Interviewer: The target is the 2-oxoglutarate dehydrogenase E1 component/KDG C-terminal domain-containing protein from Collibacillus ludicampi: MRVLDDPYTANNGKEVERLILCTGKVAIDLSAALETGAFATNRLAIVRVEQLYPFPQDDLLQVLKRYPRLREVVWVQEEPKNMGAWMYMQPRLQALIHTPLRYIGWPERSSPAEGMADVHEGNQKQIIDKTLNFD

The starting binder is a 120-residue nanobody: EVQLVESGGGLVQPGGSLRLSCTTSTSLFSRMGLGWYRQAPGKQRELVASITSEGGTNYADSMKGRFTISRDNARNTVFLEMNNLTTEDTAVYYCNAELDADEFETEYYWGQGTQVTVSS

Here is the predicted structure of the unmutated complex.
Amino acid sequence: MRVLDDPYTANNGKEVERLILCTGKVAIDLSAALETGAFATNRLAIVRVEQLYPFPQDDLLQVLKRYPRLREVVWVQEEPKNMGAWMYMQPRLQALIHTPLRYIGWPERSSPAEGMADVHEGNQKQIIDKTLNFD
Amino acid sequence: EVQLVESGGGLVQPGGSLRLSCTTSTSLFSRMGLGWYRQAPGKQRELVASITSEGGTNYADSMKGRFTISRDNARNTVFLEMNNLTTEDTAVYYCNAELDADEFETEYYWGQGTQVTVSS
Repeated sequence: MRVLDDPYTANNGKEVERLILCTGKVAIDLSAALETGAFATNRLAIVRVEQLYPFPQDDLLQVLKRYPRLREVVWVQEEPKNMGAWMYMQPRLQALIHTPLRYIGWPERSSPAEGMADVHEGNQKQIIDKTLNFD
Repeated sequence: EVQLVESGGGLVQPGGSLRLSCTTSTSLFSRMGLGWYRQAPGKQRELVASITSEGGTNYADSMKGRFTISRDNARNTVFLEMNNLTTEDTAVYYCNAELDADEFETEYYWGQGTQVTVSS
């Protein structure tokens, strides 16, 4: 499976206003945060992109068709902006969508070994909160 | 909500010139990175030129010497001056804005595009 749609919104996509795209562990963290009940869940869809290359354009287009009332698309990652998939995904997503695109994640860094702040868990929570506090 | 409005496109003969404009009403314009992209039929969208909030410019290699990007922060407008146009420049041209909303969040906005057609 190249792209995994949100299992909770696939049959109820008309209310979804923010489409969240991500890969890897952050999808699990986002889902766990939604289960706490602290966030409005019916306006969000979390979609996992499991294969980035070749770019899964047709799969993403099918997902976009399920959500006719999107206000924005968000790419979320745990890697620094220049060290994850964002640089590859941004121009390709911009070619597909008519909504604003938003990046939520770590800012650009020159190297993972630069001694970044060791409050990694706290920063992960900020990323999760920004993604799910859609207002 | 940021809205970008392009203008200045149209039909021009080879060798001609056009000036594209992109205007926004947001008070945040001076903090934005701005750019122009184009998409020809059947092709992917490609960068033409970009300009940072501080005025630094970047151009795609294929545009060198013919295109100039500039900005007027007082009028919330970014321009693309295109000279010596060829039929290969025919495309929809899109204005793009990039705003760092905070340390962990960057927003990207697009206009609806303006058509440039280079034909005799």

Where do they meet?

Designer: Mainly where the binder's CDR3 loop pairs, backbone to backbone, with target L101, Y103 and G105. Binder F104 and Y108 rest against neighbouring helices, while acidic side chains meet target K81, R102 and K130. Numbering is sequential along each chain, with no antibody scheme. All structures and outcomes here are predictions of interface quality, untested by experiment.

Interviewer: How does the first candidate, Y108→V, fare?

Designer: It is superior to the start by the score and becomes the best design so far. Tyrosine lies against target W86 and L101, with a backbone hydrogen bond to L101. Valine keeps W86 but trades L101 for Q90. Binder Y37 and R45 also reach target P91, and binder N96 bonds to target Q90, although some packing elsewhere is lost. The smaller side chain may let the nanobody settle differently.

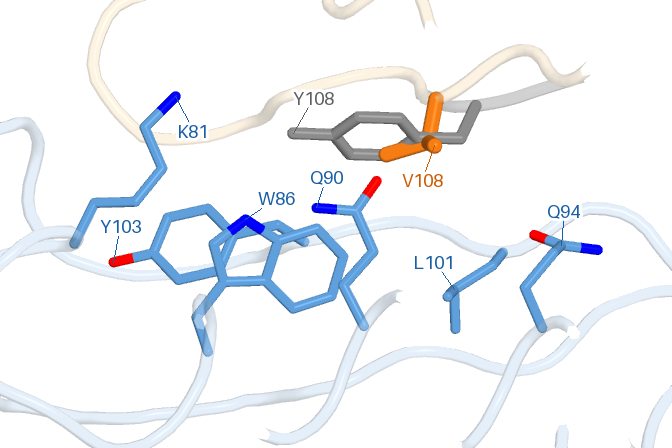
Y108→V is shown near target W86, Q90 and L101, with the old side chain gray, the new one orange and target residues blue. The close-ups each come from a single predicted structure, whose polar contacts are dashed; some don't hold up in repeat predictions, and the text doesn't count them.

Interviewer: What about N96→G + F104→S + V108→L?

Designer: By the score it is far inferior, and the edits are dropped. Beforehand, binder N96 bonds to target Q90, and F104 nestles among target P107, N123, Q126 and I127. Afterwards the binder cannot be placed reliably. Losing the aromatic ring is a plausible cause, but no edit is isolated.

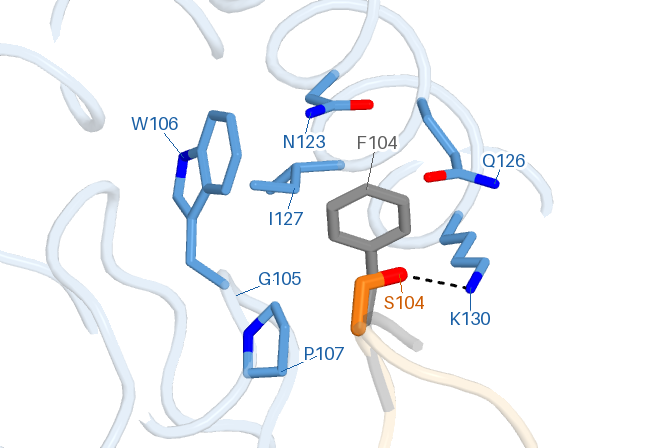
F104→S is shown with target P107, N123, Q126 and I127.

Interviewer: And E54→D + E107→R + V108→Y?

Designer: This candidate is superior by the score, so all three edits carry forward. The restored tyrosine spans target W86, Q90, Q94 and L101 and recovers the backbone bond. Arginine gives up a salt bridge with target R102 and lies against it despite their like charges. Binder position 54, in CDR2, makes no lasting contact either way. The framework leaves target P91 for Q57 and H98. Since valine wins on its own earlier, the gain cannot simply be credited to tyrosine.

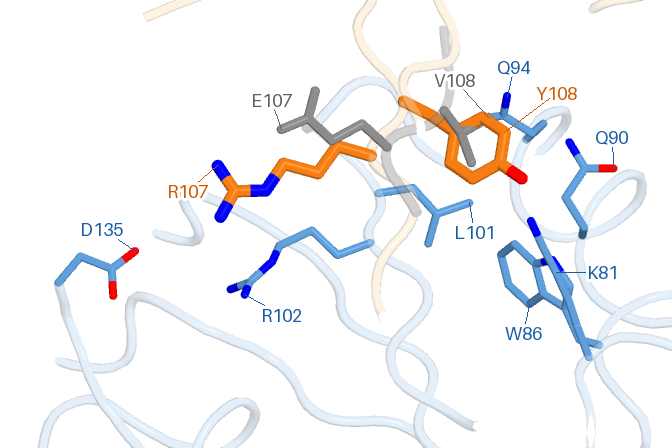
V108→Y and E107→R are shown with target W86, Q90, Q94, L101 and R102.

Interviewer: From there, what does F104→L + R107→N + Y108→V do?

Designer: It gives a far inferior score, leaving the best design so far unchanged. Leucine keeps the backbone bond to target G105 but loses the ring's contacts with target P107 and N123. Asparagine hydrogen-bonds to target R102 in place of arginine's packing, and valine falls short of target Q94. The backbone pairing survives, which suggests that side-chain coverage matters too.

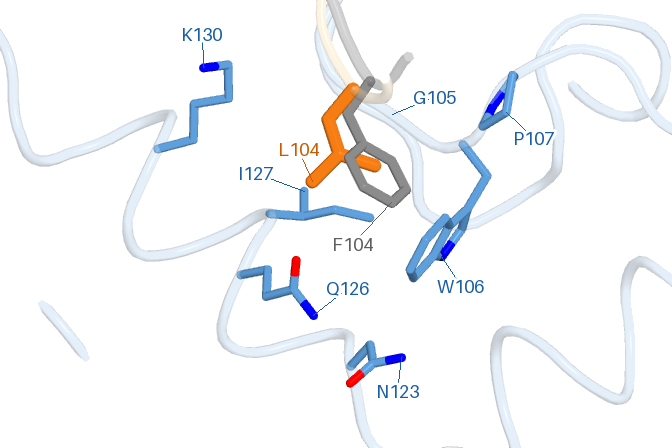
F104→L is shown with target W106, P107, N123 and Q126.

Interviewer: How about Y108→H alone?

Designer: Far inferior by the score. Tyrosine's contacts with target W86, Q90, Q94 and L101 give way to an uncertain placement of the binder. Histidine is aromatic, but may be too polar for a patch that also accepts valine.

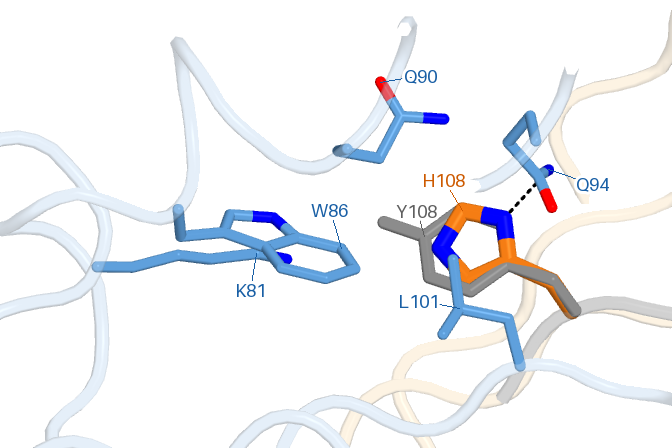
Y108→H is shown with target W86, Q90, Q94 and L101.

Interviewer: What happens with E98→A?

Designer: The score rates it far inferior. In the best design so far, this glutamate only grazes target K81, and alanine makes no stable contact. Binder E105 also slips off target I104, and binder W110 loses its bond to the backbone of target I97. Less attraction to the lysine may contribute, but the contacts do not explain so large a drop.

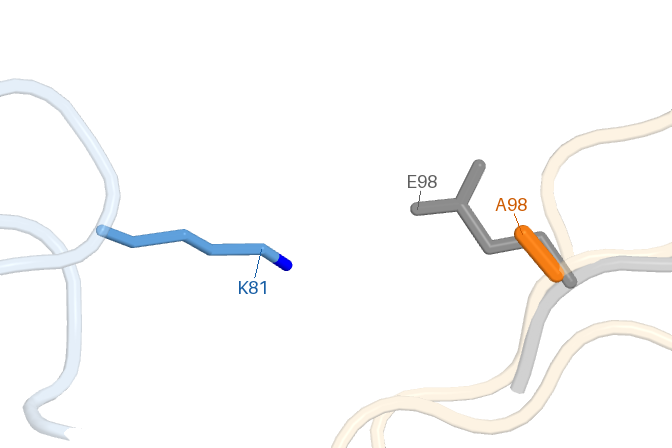
E98→A is shown with target K81.

Interviewer: And E103→N?

Designer: That is inferior by the score. Glutamate brushes target G105 and P107, and asparagine does much the same while also skimming target W106. These light contacts offer no clear explanation, though the loop does lose a negative charge.

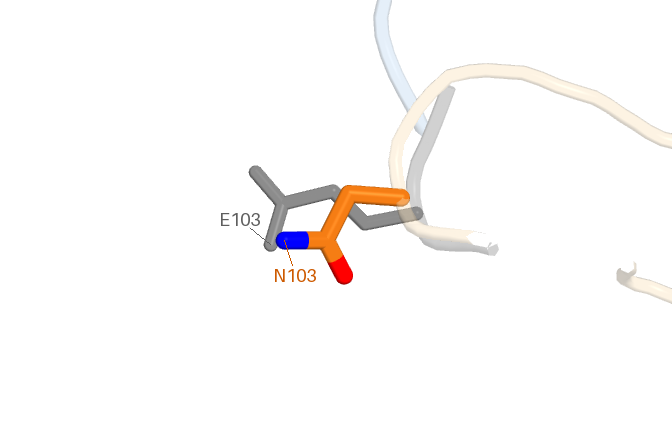
E103→N is shown, with no target residue close enough to be drawn.

Interviewer: Where does E105→T land?

Designer: It is inferior to the best design so far by the score. Glutamate forms salt bridges with target R102 and K130 and leans on target I104. Threonine only rests against R102. A short, neutral side chain presumably cannot replace an acid between those positive charges.

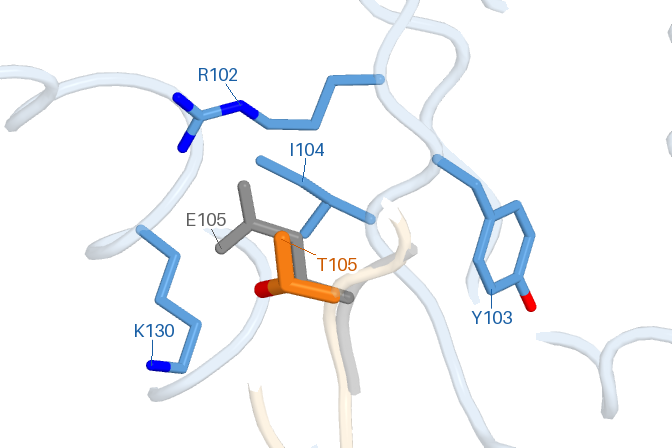
E105→T is shown with target R102, I104 and K130.

Interviewer: What does R107→T bring?

Designer: A far inferior result by the score. Threonine stays against target R102, adds a hydrogen bond and removes the like-charge pairing, all of which looks favorable locally. However, binder Q44 and R45 lose target Q57 and H98, and binder D100 loses its salt bridge with target K81. Those losses may outweigh the new contacts along the loop.

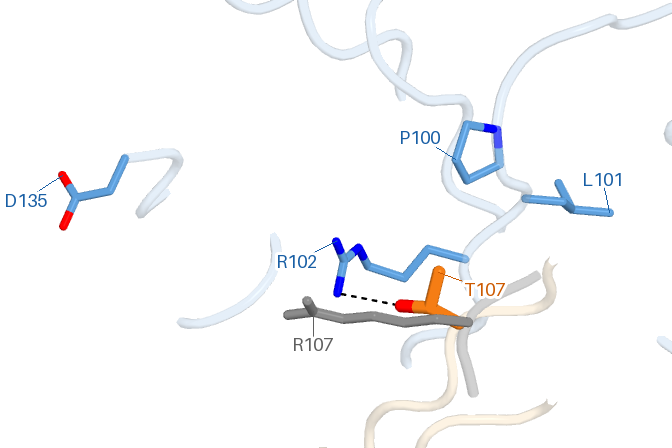
R107→T is shown with target P100, L101 and R102.

Interviewer: How does Y108→K compare?

Designer: By the score, it is far inferior, and no dependable bound arrangement emerges. Tyrosine covers target W86 and L101, and burying a charge against those nonpolar side chains is probably costly.

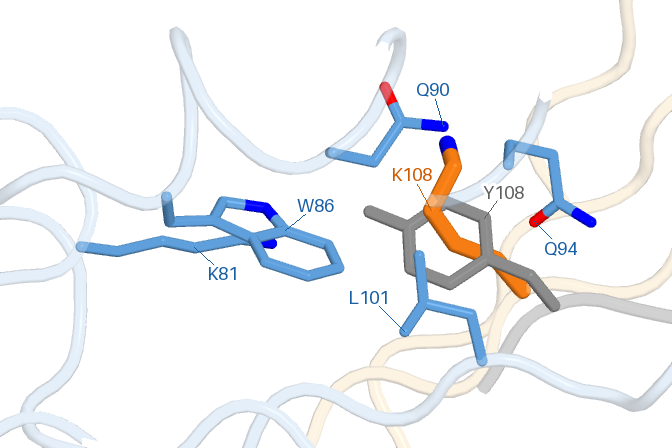
Y108→K is shown with target K81, W86 and L101.

Interviewer: And D102→Q?

Designer: It comes out far inferior by the score. The salt bridge to target K130 becomes a hydrogen bond, and binder E105 leaves target I104. Binder E98 gains a salt bridge with target K81, apparently without compensating. I infer that K130 favors a charged partner here.

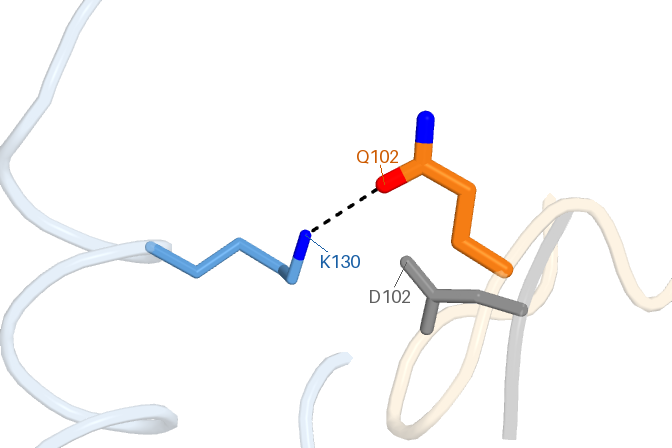
D102→Q is shown with target K130.

Interviewer: What about F104→V + T106→Y + Y108→Q?

Designer: The combination is far inferior by the score, with no trustworthy placement. It shrinks the side chain facing target N123 and Q126, puts a bulky ring where threonine bonds to target K81, and sets a polar amide beside target W86. Any of these could contribute.

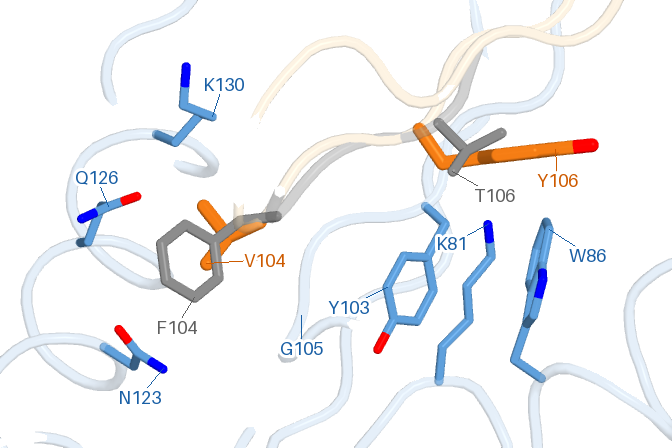
F104→V and T106→Y are shown with target K81, Y103, N123 and Q126.

Interviewer: How does D102→Y do?

Designer: The score marks it as inferior. Aspartate's salt bridge with target K130 disappears, and tyrosine finds no lasting partner. As with glutamine, binder E98 pairs with target K81, yet the candidate falls behind. Both edits point to the value of an acid at binder position 102.

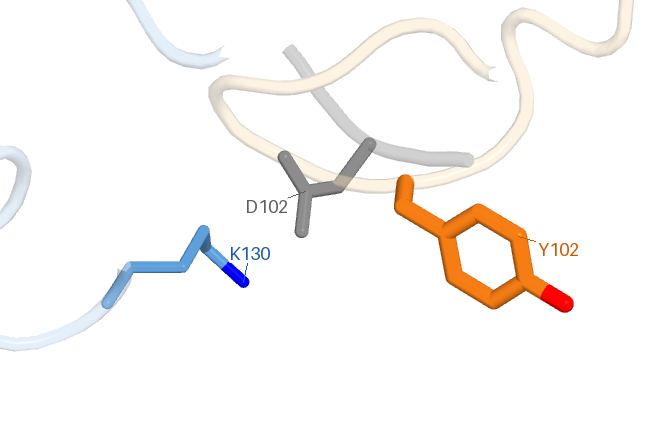
D102→Y is shown with target K130.

Interviewer: And N96→H + E103→A + E105→L?

Designer: Far inferior by the score, and the binder's position becomes uncertain. Binder N96 and E103 touch the target only lightly beforehand, whereas E105 bridges target R102 and K130. Leucine cannot form those salt bridges, though its effect cannot be separated from the other edits.

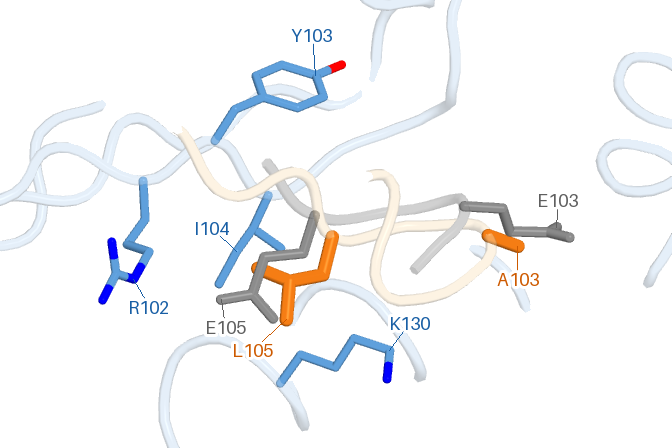
E105→L and E103→A are shown with target R102, I104 and K130.

Interviewer: What comes of E98→W + T106→M + Y108→I?

Designer: This candidate is far inferior by the score. It removes both an acid near target K81 and the hydroxyl that can bond to that lysine, and it replaces the ring against target W86. Without a reliable model of the complex, the new contacts and the cause remain unknown.

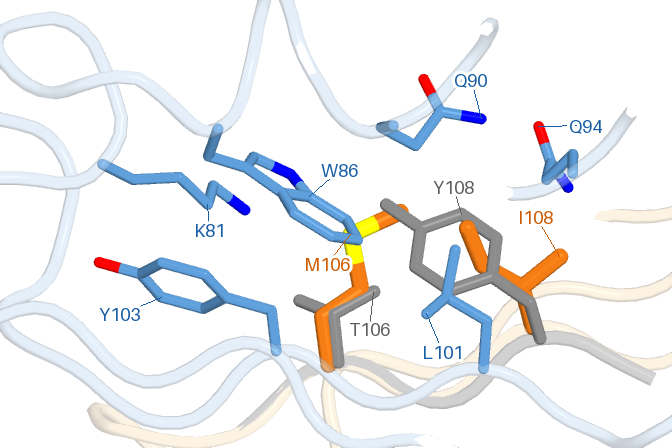
Y108→I and T106→M are shown with target K81, W86, L101 and Y103.

Interviewer: How about D102→N + E105→D + R107→Y?

Designer: Together they are far inferior by the score. Asparagine only grazes target K130, and the new aspartate keeps a salt bridge with target R102 but merely touches K130. Tyrosine stays against R102, as arginine does, and adds a hydrogen bond. Lost charge pairing with K130 is a plausible cause, without singling out an edit.

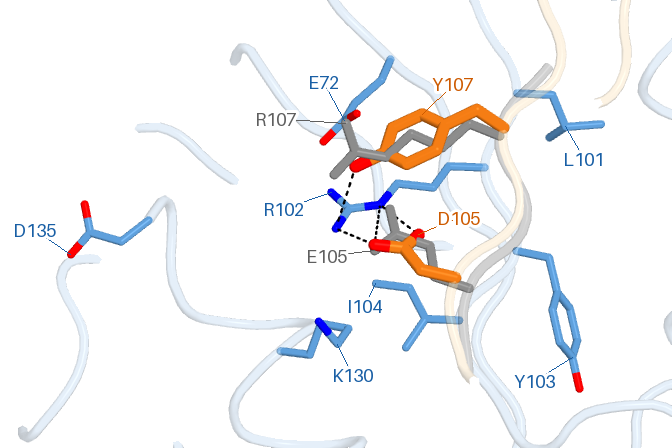
E105→D and R107→Y are shown with target R102, I104 and K130.

Interviewer: And T106→M by itself?

Designer: It is inferior by the score. Methionine keeps the backbone bond to target Y103 and adds packing there, but loses threonine's hydrogen bond to target K81. Binder D100 also parts from K81, and binder R45 from target H98. Extra nonpolar contact seems a poor exchange for the lysine's polar partners.

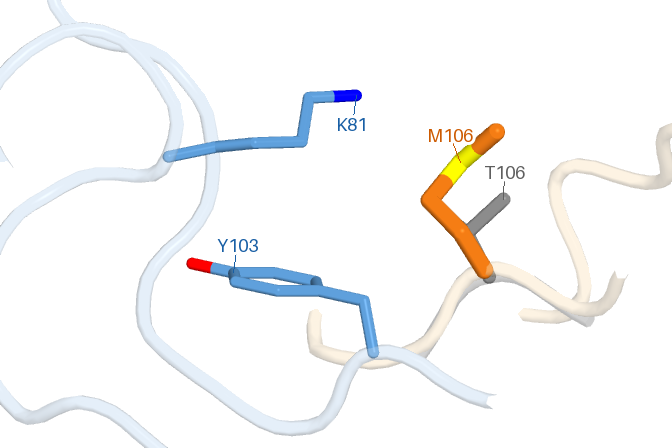
T106→M is shown with target K81 and Y103.

Interviewer: What about E105→D by itself?

Designer: That is superior by the score and is kept. Aspartate retains the salt bridges to target R102 and K130 while giving up contact with target I104, and binder W110 loses its bond to target I97. The contacts do not show why it wins, but a shorter acid may hold the same partners with less flexibility to surrender. Its earlier appearance in a losing combination shows how grouped edits can hide a useful one.

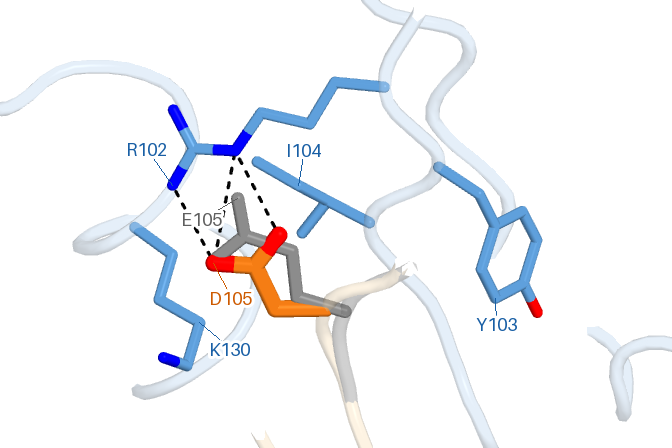
E105→D is shown with target R102, I104 and K130.

Interviewer: Which design is best overall?

Designer: The one carrying E54→D + E105→D + E107→R, with Y108 as in the start: EVQLVESGGGLVQPGGSLRLSCTTSTSLFSRMGLGWYRQAPGKQRELVASITSDGGTNYADSMKGRFTISRDNARNTVFLEMNNLTTEDTAVYYCNAELDADEFDTRYYWGQGTQVTVSS

It is far superior to the starting design by the score, and its interface is predicted with confidence.

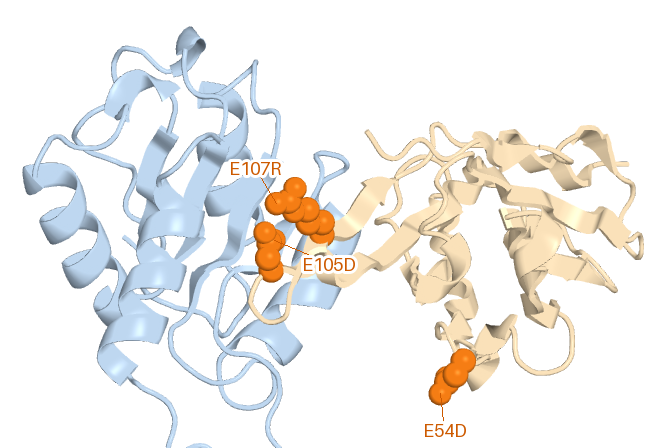
The whole final complex is shown with the target pale blue, the binder pale orange and the side chains that differ from the start as orange spheres.

Interviewer: So what does this target want from a binder?

Designer: The predictions favor a CDR3 whose residues 104, 106 and 108 pair with the backbone of target G105, Y103 and L101, with hydrophobic packing at both ends. At binder 104 that means phenylalanine, although its replacements appear only in combinations. At binder 108, tyrosine or valine suits the patch around target W86, while histidine and lysine fare badly.

They also favor polar partners for the target's positive charges: binder D102 for target K130, binder D105 between target R102 and K130, and binder D100 and T106 for target K81. Binder E98 and E103 are preferred to the neutral replacements tried, despite their light contacts. Charge matching has limits, since binder R107 outranks threonine even beside target R102. In the framework, Q44, R45, Y94 and W110 extend the modelled interface over target Q57, Q94, A95 and H98.

The changes to avoid, on these predictions, are neutralizing those acids at binder 98, 102, 103 and 105, trading the hydroxyl at 106 for bulk, and putting a strongly polar or charged side chain at 108.